User: The target is a bacterial 8-oxo-dGTP diphosphatase: MRVAAGLILRNGRYLITKRPRASFMGGYWEFPGGKREQGETIEECLRRELVEELGVEIKVGETFLDSCYRYPTRKIRLTTLRGVIISGEPQPIGCEALRWVLPHELLRYPLCPPDMEVAEKILMERKE

The starting design is an 81-residue minibinder: SFLAELRAATKSRLAKELIDVLSELVDEQREAKAAGRKPSPREIEIFMEMAESIVRILRAYGAMSDADGERFLAELRREFQ

Predicted starting complex, target first:
Amino acid sequence: MRVAAGLILRNGRYLITKRPRASFMGGYWEFPGGKREQGETIEECLRRELVEELGVEIKVGETFLDSCYRYPTRKIRLTTLRGVIISGEPQPIGCEALRWVLPHELLRYPLCPPDMEVAEKILMERKE
Amino acid sequence: SFLAELRAATKSRLAKELIDVLSELVDEQREAKAAGRKPSPREIEIFMEMAESIVRILRAYGAMSDADGERFLAELRREFQ
């Protein structure tokens, strides 16, 4: 299963969303995105998902991290792309909640395992 | 405690903030255990992954030695796994 996630930075904070309670890994947090549909690029997937789930349009930038994770029932290939909101204010249309989070506070949230890897990379890049 | 001493010795603001996050995670797990709540295997696994991630970052920052990091994680595993 191929999944896109957006690393959306605004005013020094990253946007994370809480998965719906009834979904796979419900109640866990993640960077916003979703499953790629047939016939779309990973960038097109991310733009579509953010409109559907948050009501925002983004400009998609470079790939931040490509990662794989094996759950007992499925294998996920997660492509995390940088993005910037160009239109709209995020609303929790397709998620249970959303938060704008400082980098060091990301690891306070019970992130899905592949998203935890993204958060670690963010913090490693801020080492200086 | 070890984390309190580490925090006091660290000059990096970001490292101090990460030590605070780690301390809060550990304190929450200890409070749950003291209250008699038995965490699920999944809850323990996620807690350990979060702690391991923070320790790796602190070691990369030079805020925690490799030896202290390994010792700290080993103590957490013994306490909670």
């Amino acid at each position: 299963m191929r999944v896109a996630a957006g690393l959306i930075l605004r005013n020094g904070r990253y946007l994370i969303t809480k998965r719906p309670r009834a979904s796979f890994m419900g109640g866990y947090w993640e960077f916003p995105g979703g499953k790629r549909e047939q016939g779309e690029t990973i960038e097109e997937c991310l733009r579509r998902e953010l409109v559907e789930e948050l009501g925002v349009e983004i400009k998609v930038g470079e790939t931040f991290l490509d990662s794989c994770y094996r759950y007992p029932t499925r294998k996920i290939r997660l492509t995390t792309l940088r993005g910037v909101i160009i239109s709209g204010e995020p609303q929790p249309i397709g998620c249970e909640a959303l938060r704008w989070v400082l980098p060091h506070e990301l690891l306070r949230y019970p992130l899905c395992p592949p998203d935890m890897e993204v958060a670690e990379k963010i913090l490693m890049e801020r080492k200086e | 405690s070890f984390l309190a001493e580490l925090r006091a010795a660290t000059k990096s603001r970001l490292a101090k903030e990460l030590i605070d996050v780690l301390s809060e995670l550990v304190d929450e797990q200890r409070e749950a255990k003291a209250a008699g709540r038995k965490p699920s295997p999944r809850e323990i696994e996620i807690f350990m992954e979060m702690a391991e991630s923070i320790v790796r970052i602190l070691r990369a920052y030079g805020a925690m030695s490799d030896a202290d990091g390994e010792r700290f994680l080993a103590e957490l595993r013994r306490e909670f796994q």

Where do they meet?

Reply: The binder's second and third helices lie against a mostly helical patch of the target. Helix 2 faces the target's His104, Arg108 and Arg126. Helix 3 runs from the target's Tyr28 across Leu107, Met116 and Glu120 to Leu123, Met124 and Lys127. All structures and binding effects here are computed estimates, untested by experiment. Each candidate is compared with the reference, the best design so far.

User: Binder Arg56, in helix 3, forms a salt bridge with the target's Glu120. Say what Arg56 to Glu does to the interaction.

Reply: It is predicted to loosen the interaction greatly, so the starting design remains the reference. No reliable bound arrangement emerges. The likely cause is charge reversal, which replaces an attraction to the target's Glu120 with repulsion between two carboxylates.

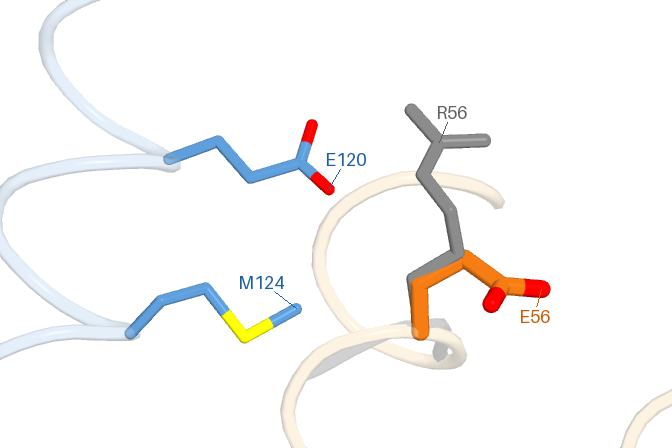
Arg56 to Glu overlaid on the reference pose, with the old side chain gray, the new one orange, and target Glu120 and Met124 blue. These views use one predicted model apiece and draw its polar contacts as dashes; the discussion ignores those that don't recur across predictions.

User: Binder Ile57, also in helix 3, rests against the target's Glu120, Leu123 and Met124. Would the Ile57 to Tyr candidate outcompete the reference?

Reply: No, it is expected to lose by a wide margin, and Ile57 stays. The candidate cannot be placed on the target with confidence. A large phenol ring probably does not fit where the helices approach so closely.

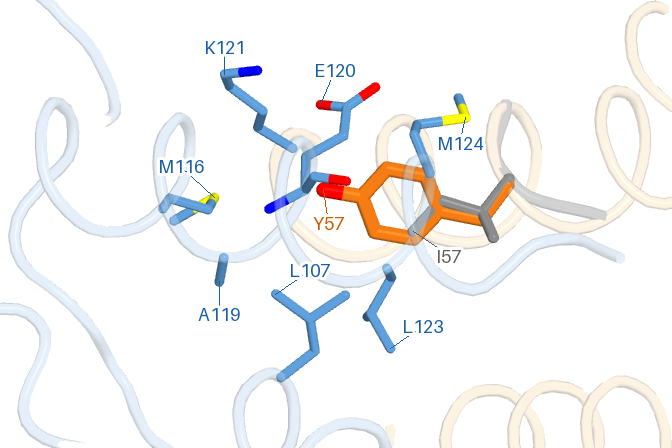
Ile57 to Tyr overlaid on the reference pose, near target Leu107, Glu120, Leu123 and Met124.

User: At that same position, tell me whether Ile57 to Val gains or loses affinity.

Reply: It gains a great deal of predicted affinity and becomes the reference. Val57 still meets the target's Glu120 and Leu123, but no longer Met124. Binder Ser53 now lies against target Met116, while binder Glu49 largely lets go of it. Valine keeps isoleucine's branched, nonpolar character with one carbon fewer, which may let the helix settle more comfortably.

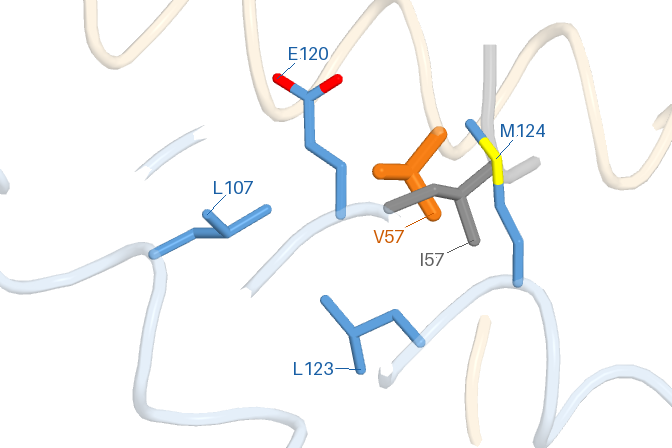
Ile57 to Val, with target Leu107, Glu120, Leu123 and Met124.

User: In helix 3, binder Glu49 grazes the target's Tyr28 and Met116. Binder Tyr61 leans on target Leu123 and Lys127 and hydrogen bonds to the Leu123 backbone. Is it true that Glu49 to Gln with Tyr61 to Leu would leave binding unaffected?

Reply: Yes, essentially unaffected in the prediction, so neither is carried forward. Gln49 grazes the same residues, and Leu61 only brushes target Leu123. The tyrosine's hydrogen bond goes, as does the backbone bond from binder Ala60 to target Lys127. New contacts may compensate: binder Leu14 reaches target Glu128, and binder Val57 reaches target Met124.

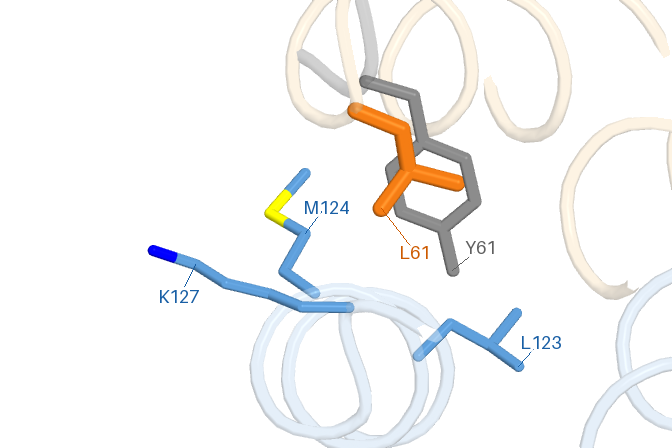
Tyr61 to Leu, with target Leu123, Met124 and Lys127.

User: Binder Glu17, in helix 2, touches and hydrogen bonds to the target's His104, while binder Glu49 has only those glancing contacts. Characterise the effect of Glu17 to Gln with Glu49 to Arg.

Reply: Favourable: modelled binding improves, and both substitutions enter the reference. Gln17 stays against target His104 without the hydrogen bond, and Arg49 skims target Pro113 and Met116. These contacts do not explain the gain. Removing two negative charges and adding a positive one may suit the target's nearby acidic residues, but neither substitution can be credited alone.

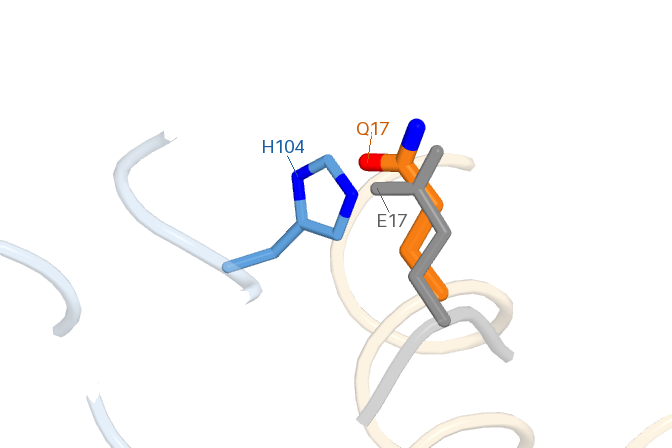
Glu17 to Gln, with target His104.

User: Binder Leu14, in helix 2, nestles against the target's His104, Leu123 and Arg126, and binder Ile46, in helix 3, against target Tyr28. I need a binder at least as good as the reference. Does Leu14 to Lys with Ile46 to Trp clear that bar?

Reply: No, it is predicted to fall far short and is set aside. Lys14 shifts to the target's tail, hydrogen bonding with the Arg126 backbone and with Glu128. Trp46 meets target Pro113 in place of Tyr28. Binder Met50 loses target Pro110, and binder Ala60 and Tyr61 lose their hold on target Lys127. Packing seems disturbed at both ends of the interface, and either substitution could be responsible.

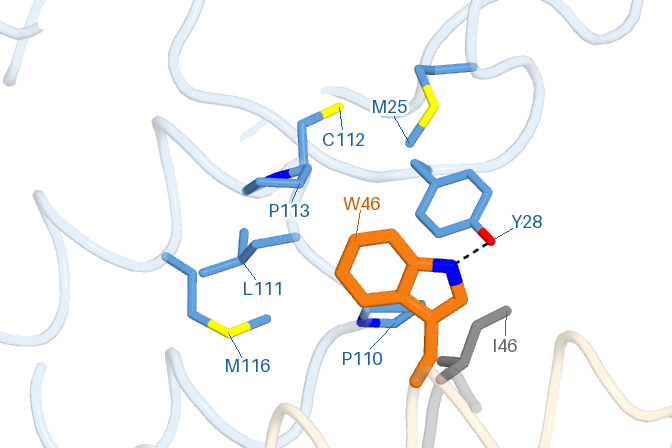
Ile46 to Trp, with target residues including Tyr28, Pro110, Pro113 and Met116.

User: Binder Arg56 still pairs with the target's Glu120. Say what Arg56 to Lys does to the interaction.

Reply: Nothing notable; the modelled interaction holds, and the reference keeps arginine. Lys56 preserves the salt bridge and also lies along target Glu120 and Met124. Set beside the glutamate result, this suggests that positive charge matters more here than the group carrying it.

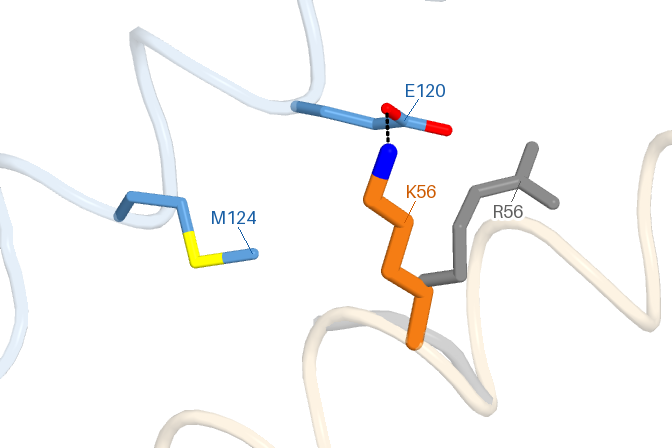
Arg56 to Lys, with target Glu120 and Met124.

User: Binder Ser53, midway along helix 3, sits among the target's Leu107, Met116 and Glu120 and hydrogen bonds to that glutamate. Would Ser53 to Trp outcompete the reference?

Reply: No, it is expected to lose heavily, so serine stays. There is no dependable model of this complex. An indole probably cannot fit in a space that suits serine, and the hydroxyl that bonded to target Glu120 is gone.

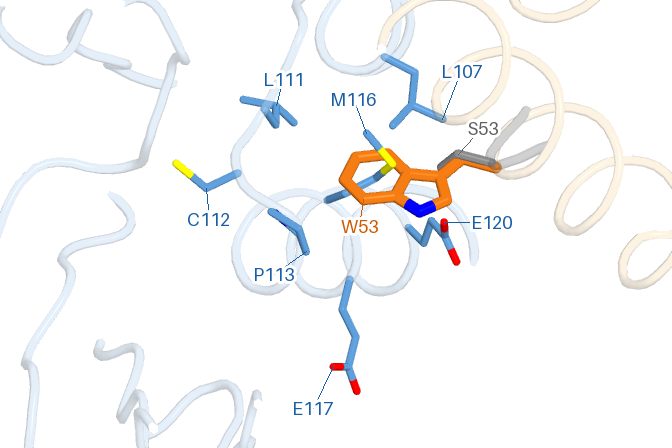
Ser53 to Trp overlaid on the reference pose, near target Leu107, Met116 and Glu120.

User: Binder Arg49 only skims the target's Pro113 and Met116. Tell me whether Arg49 to Ile gains or loses affinity.

Reply: It loses much of its predicted affinity, and Arg49 is retained. The binder's placement becomes uncertain, which such light contacts do not explain. Glutamate, glutamine and arginine are all accommodated here, so the position may prefer a flexible, polar, helix-friendly side chain to a nonpolar one branched near the backbone.

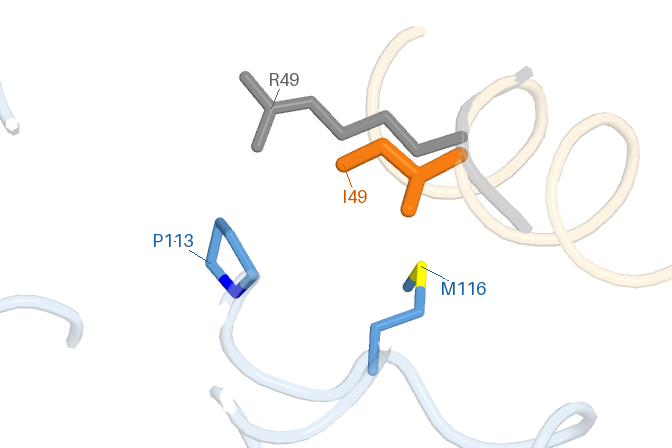
Arg49 to Ile overlaid on the reference pose, near target Pro113 and Met116.

User: Binder Tyr61 still touches the target's Leu123 and Lys127 and bonds to the Leu123 backbone. Is it true that Tyr61 to Leu alone would leave binding unaffected?

Reply: Yes, computed binding is about the same, and the reference keeps tyrosine. Leu61 makes only faint contact with target Leu123, and binder Ala60 again loses its bond to target Lys127. Binder Leu14 trades target Arg126 for Glu128, while binder Val57 picks up target Met124. The tyrosine's contacts appear replaceable, perhaps through a small adjustment of the pose.

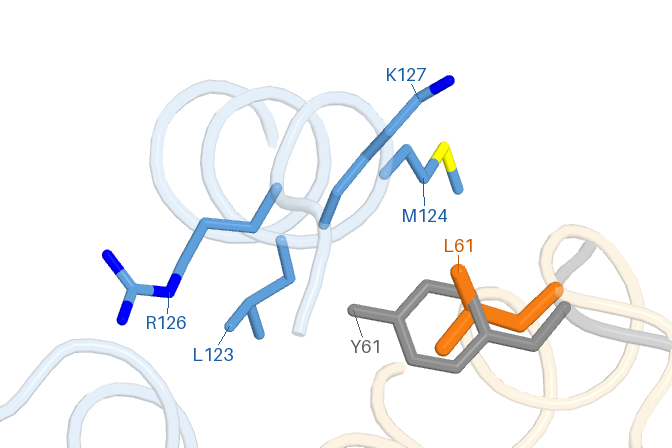
Tyr61 to Leu, with target Leu123, Met124, Arg126 and Lys127.

User: In helix 2, binder Arg13 has no lasting contact with the target, whereas its neighbour Leu14 touches target His104, Leu123 and Arg126. Characterise the effect of Arg13 to Lys with Leu14 to Trp.

Reply: Unfavourable: predicted binding suffers severely, and neither is kept. Lys13 remains out of contact, and Trp14 retains only target Arg126. The ring may be too bulky for leucine's place by target His104 and Leu123, although this pair alone cannot separate the two substitutions.

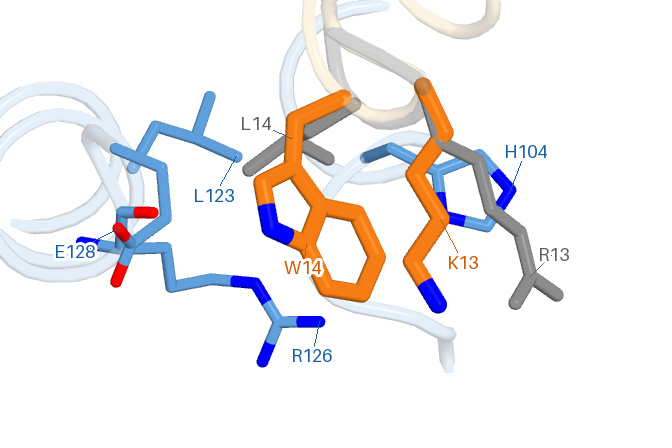
Leu14 to Trp and Arg13 to Lys, with target His104, Leu123, Arg126 and Glu128.

User: Return to binder Ser53, enclosed by the target's Leu107, Met116 and Glu120. I need at least a match for the reference. Does Ser53 to Phe clear that bar?

Reply: No, its expected binding falls far below it, and serine stays. As with tryptophan, no convincing bound pose appears. Both aromatic results point to limited room, though neither separates crowding from loss of the hydrogen bond.

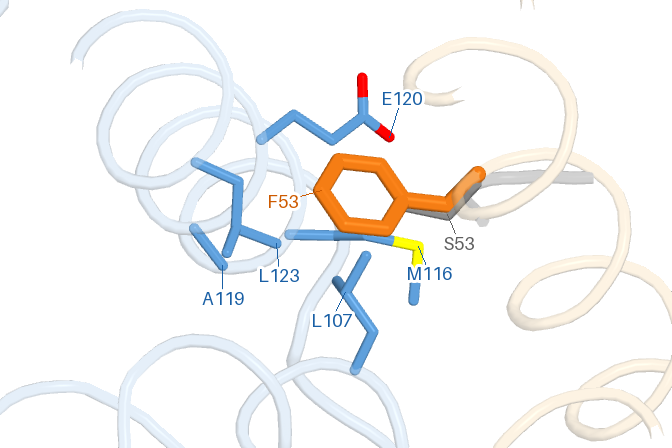
Ser53 to Phe overlaid on the reference pose, near target Leu107, Met116, Glu120 and Leu123.

User: Binder Ser12, in a loop, makes no consistent target contact, and binder Leu18, in helix 2, rests on the target's His104. Say what Ser12 to Lys with Leu18 to Ser does to the interaction.

Reply: It sharply loosens the predicted interaction, so the reference stands. The pose is too uncertain to read contacts from. Serine at position 18 plausibly removes nonpolar surface that covers target His104 and may support the binder's own fold, but a contribution from Lys12 cannot be excluded.

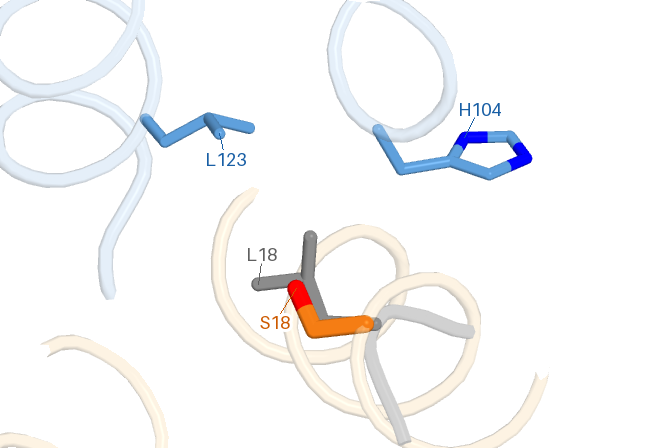
Leu18 to Ser overlaid on the reference pose, near target His104 and Leu123.

User: Binder Arg13 has no regular partner on the target. Would Arg13 to Lys by itself outcompete the reference?

Reply: Plausibly not; they are predicted to be evenly matched, and arginine stays. Lys13 finds no regular partner either. Since this substitution is harmless alone, Leu14 to Trp is the likely cause of the loss when the two are combined.

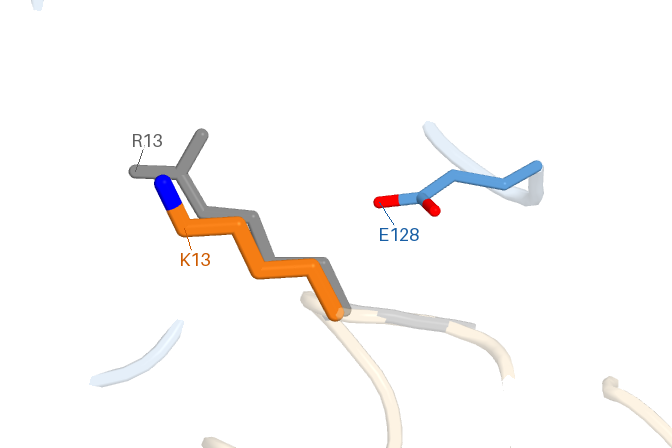
Arg13 to Lys, with target Glu128.

User: Binder Met50, in helix 3, lies across the target's Arg108, Tyr109 and Pro110. Tell me whether Met50 to Gln gains or loses affinity.

Reply: It gains predicted affinity and becomes the reference. Gln50 hydrogen bonds to the backbone of target Leu107 and Arg108 and touches Met116. Binder Arg42 gains a bond to the target's Gly26 backbone, and binder Ile46 reaches target Pro110, though binder Ser53 leaves target Met116. Glutamine has roughly methionine's reach, and its amide probably helps by satisfying backbone groups that methionine can only cover.

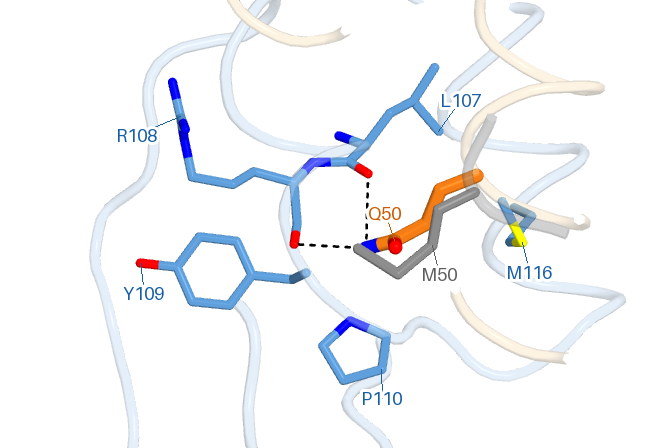
Met50 to Gln, with target Leu107, Arg108, Tyr109, Pro110 and Met116.

User: Binder Leu18 now touches both His104 and Leu123 of the target. Is it true that Leu18 to Phe would leave binding unaffected?

Reply: No, computed binding drops steeply, and leucine is kept. Phe18 touches the same two residues, so its own contacts do not explain the drop. Elsewhere, binder Leu14 loses target Arg126, and binder Arg42 loses its bond to target Gly26. Target Glu120 gains packing from binder Arg56 but loses it from Ser53. The larger ring may nudge the whole binder out of position.

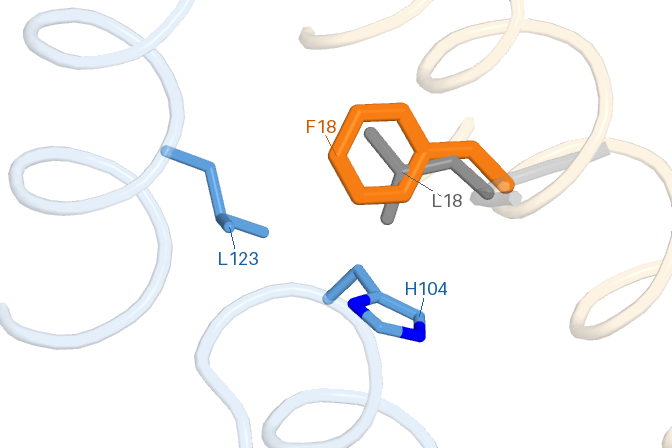
Leu18 to Phe, with target His104 and Leu123.

User: Binder Gln50 bonds to the backbone of the target's Leu107 and Arg108 and touches Met116. Characterise the effect of Gln50 to Trp.

Reply: Strongly unfavourable: modelled binding suffers, and glutamine stays. No trustworthy pose is found. Tryptophan cannot reproduce the amide's bonding, and its rigid ring is probably too large for a site that accepts slender methionine or glutamine.

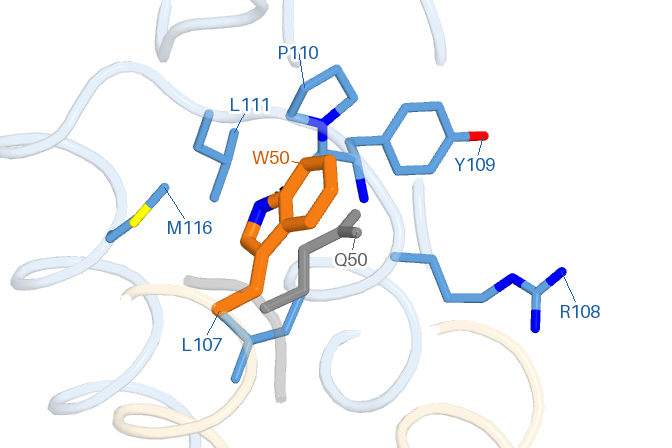
Gln50 to Trp overlaid on the reference pose, near target Leu107, Arg108, Pro110 and Met116.

User: With Gln50 in place, binder Arg56 keeps its salt bridge to the target's Glu120. I need a binder at least as good as this reference. Does Arg56 to Lys clear that bar?

Reply: Yes, it is predicted to match the reference, though it does not replace it. Lys56 again forms the salt bridge and rests against target Glu120 and Met124, supporting the idea that either positive side chain serves.

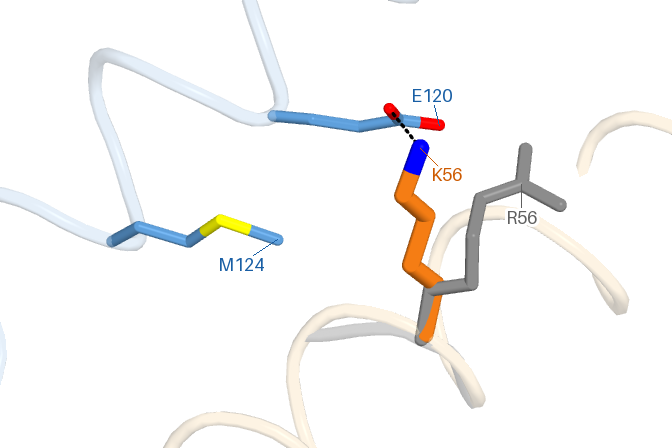
Arg56 to Lys, beside target Glu120 and Met124.

User: Which design is best overall?

Reply: The one carrying Glu17 to Gln, Glu49 to Arg, Met50 to Gln and Ile57 to Val. It has a confidently modelled interface and is predicted to bind far better than the start. Its sequence is: SFLAELRAATKSRLAKQLIDVLSELVDEQREAKAAGRKPSPREIEIFMRQAESIVRVLRAYGAMSDADGERFLAELRREFQ

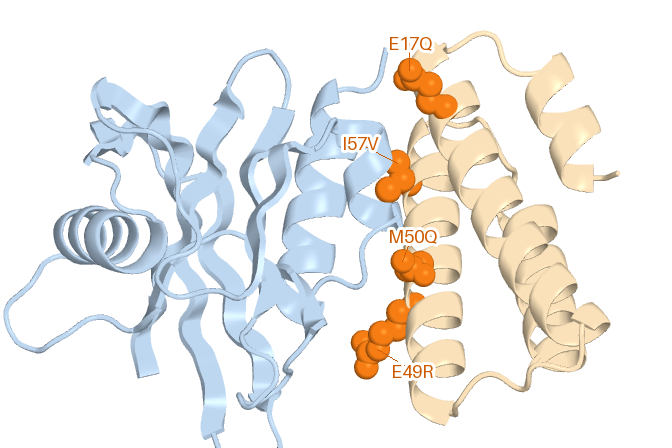
The whole final complex, with the target pale blue, the binder pale orange, and side chains that differ from the start as orange spheres.

User: What does this target want from a binder?

Reply: The predictions favour a closely fitting helix 3. That means a small serine at binder position 53 to bond with target Glu120, a compact valine at 57 against target Leu123, and a positive charge at 56, either arginine or lysine. At 50 they favour glutamine, which reaches the backbone of target Leu107 and Arg108.

On helix 2 they favour leucines at 14 and 18, covering target His104 and Leu123. Binder Gln17 and Arg49 are favoured as a pair, while 13 tolerates lysine and 61 tolerates leucine. Binder Val21 and Glu24 meet target Arg108, and binder Ile46 meets target Tyr28, but no candidate isolates their contributions.

The predictions argue against a negative charge at 56, isoleucine at 49, and aromatic bulk at 18, 50, 53, 57 and probably 14. This surface appears to reward modest side chains with well-placed polar groups.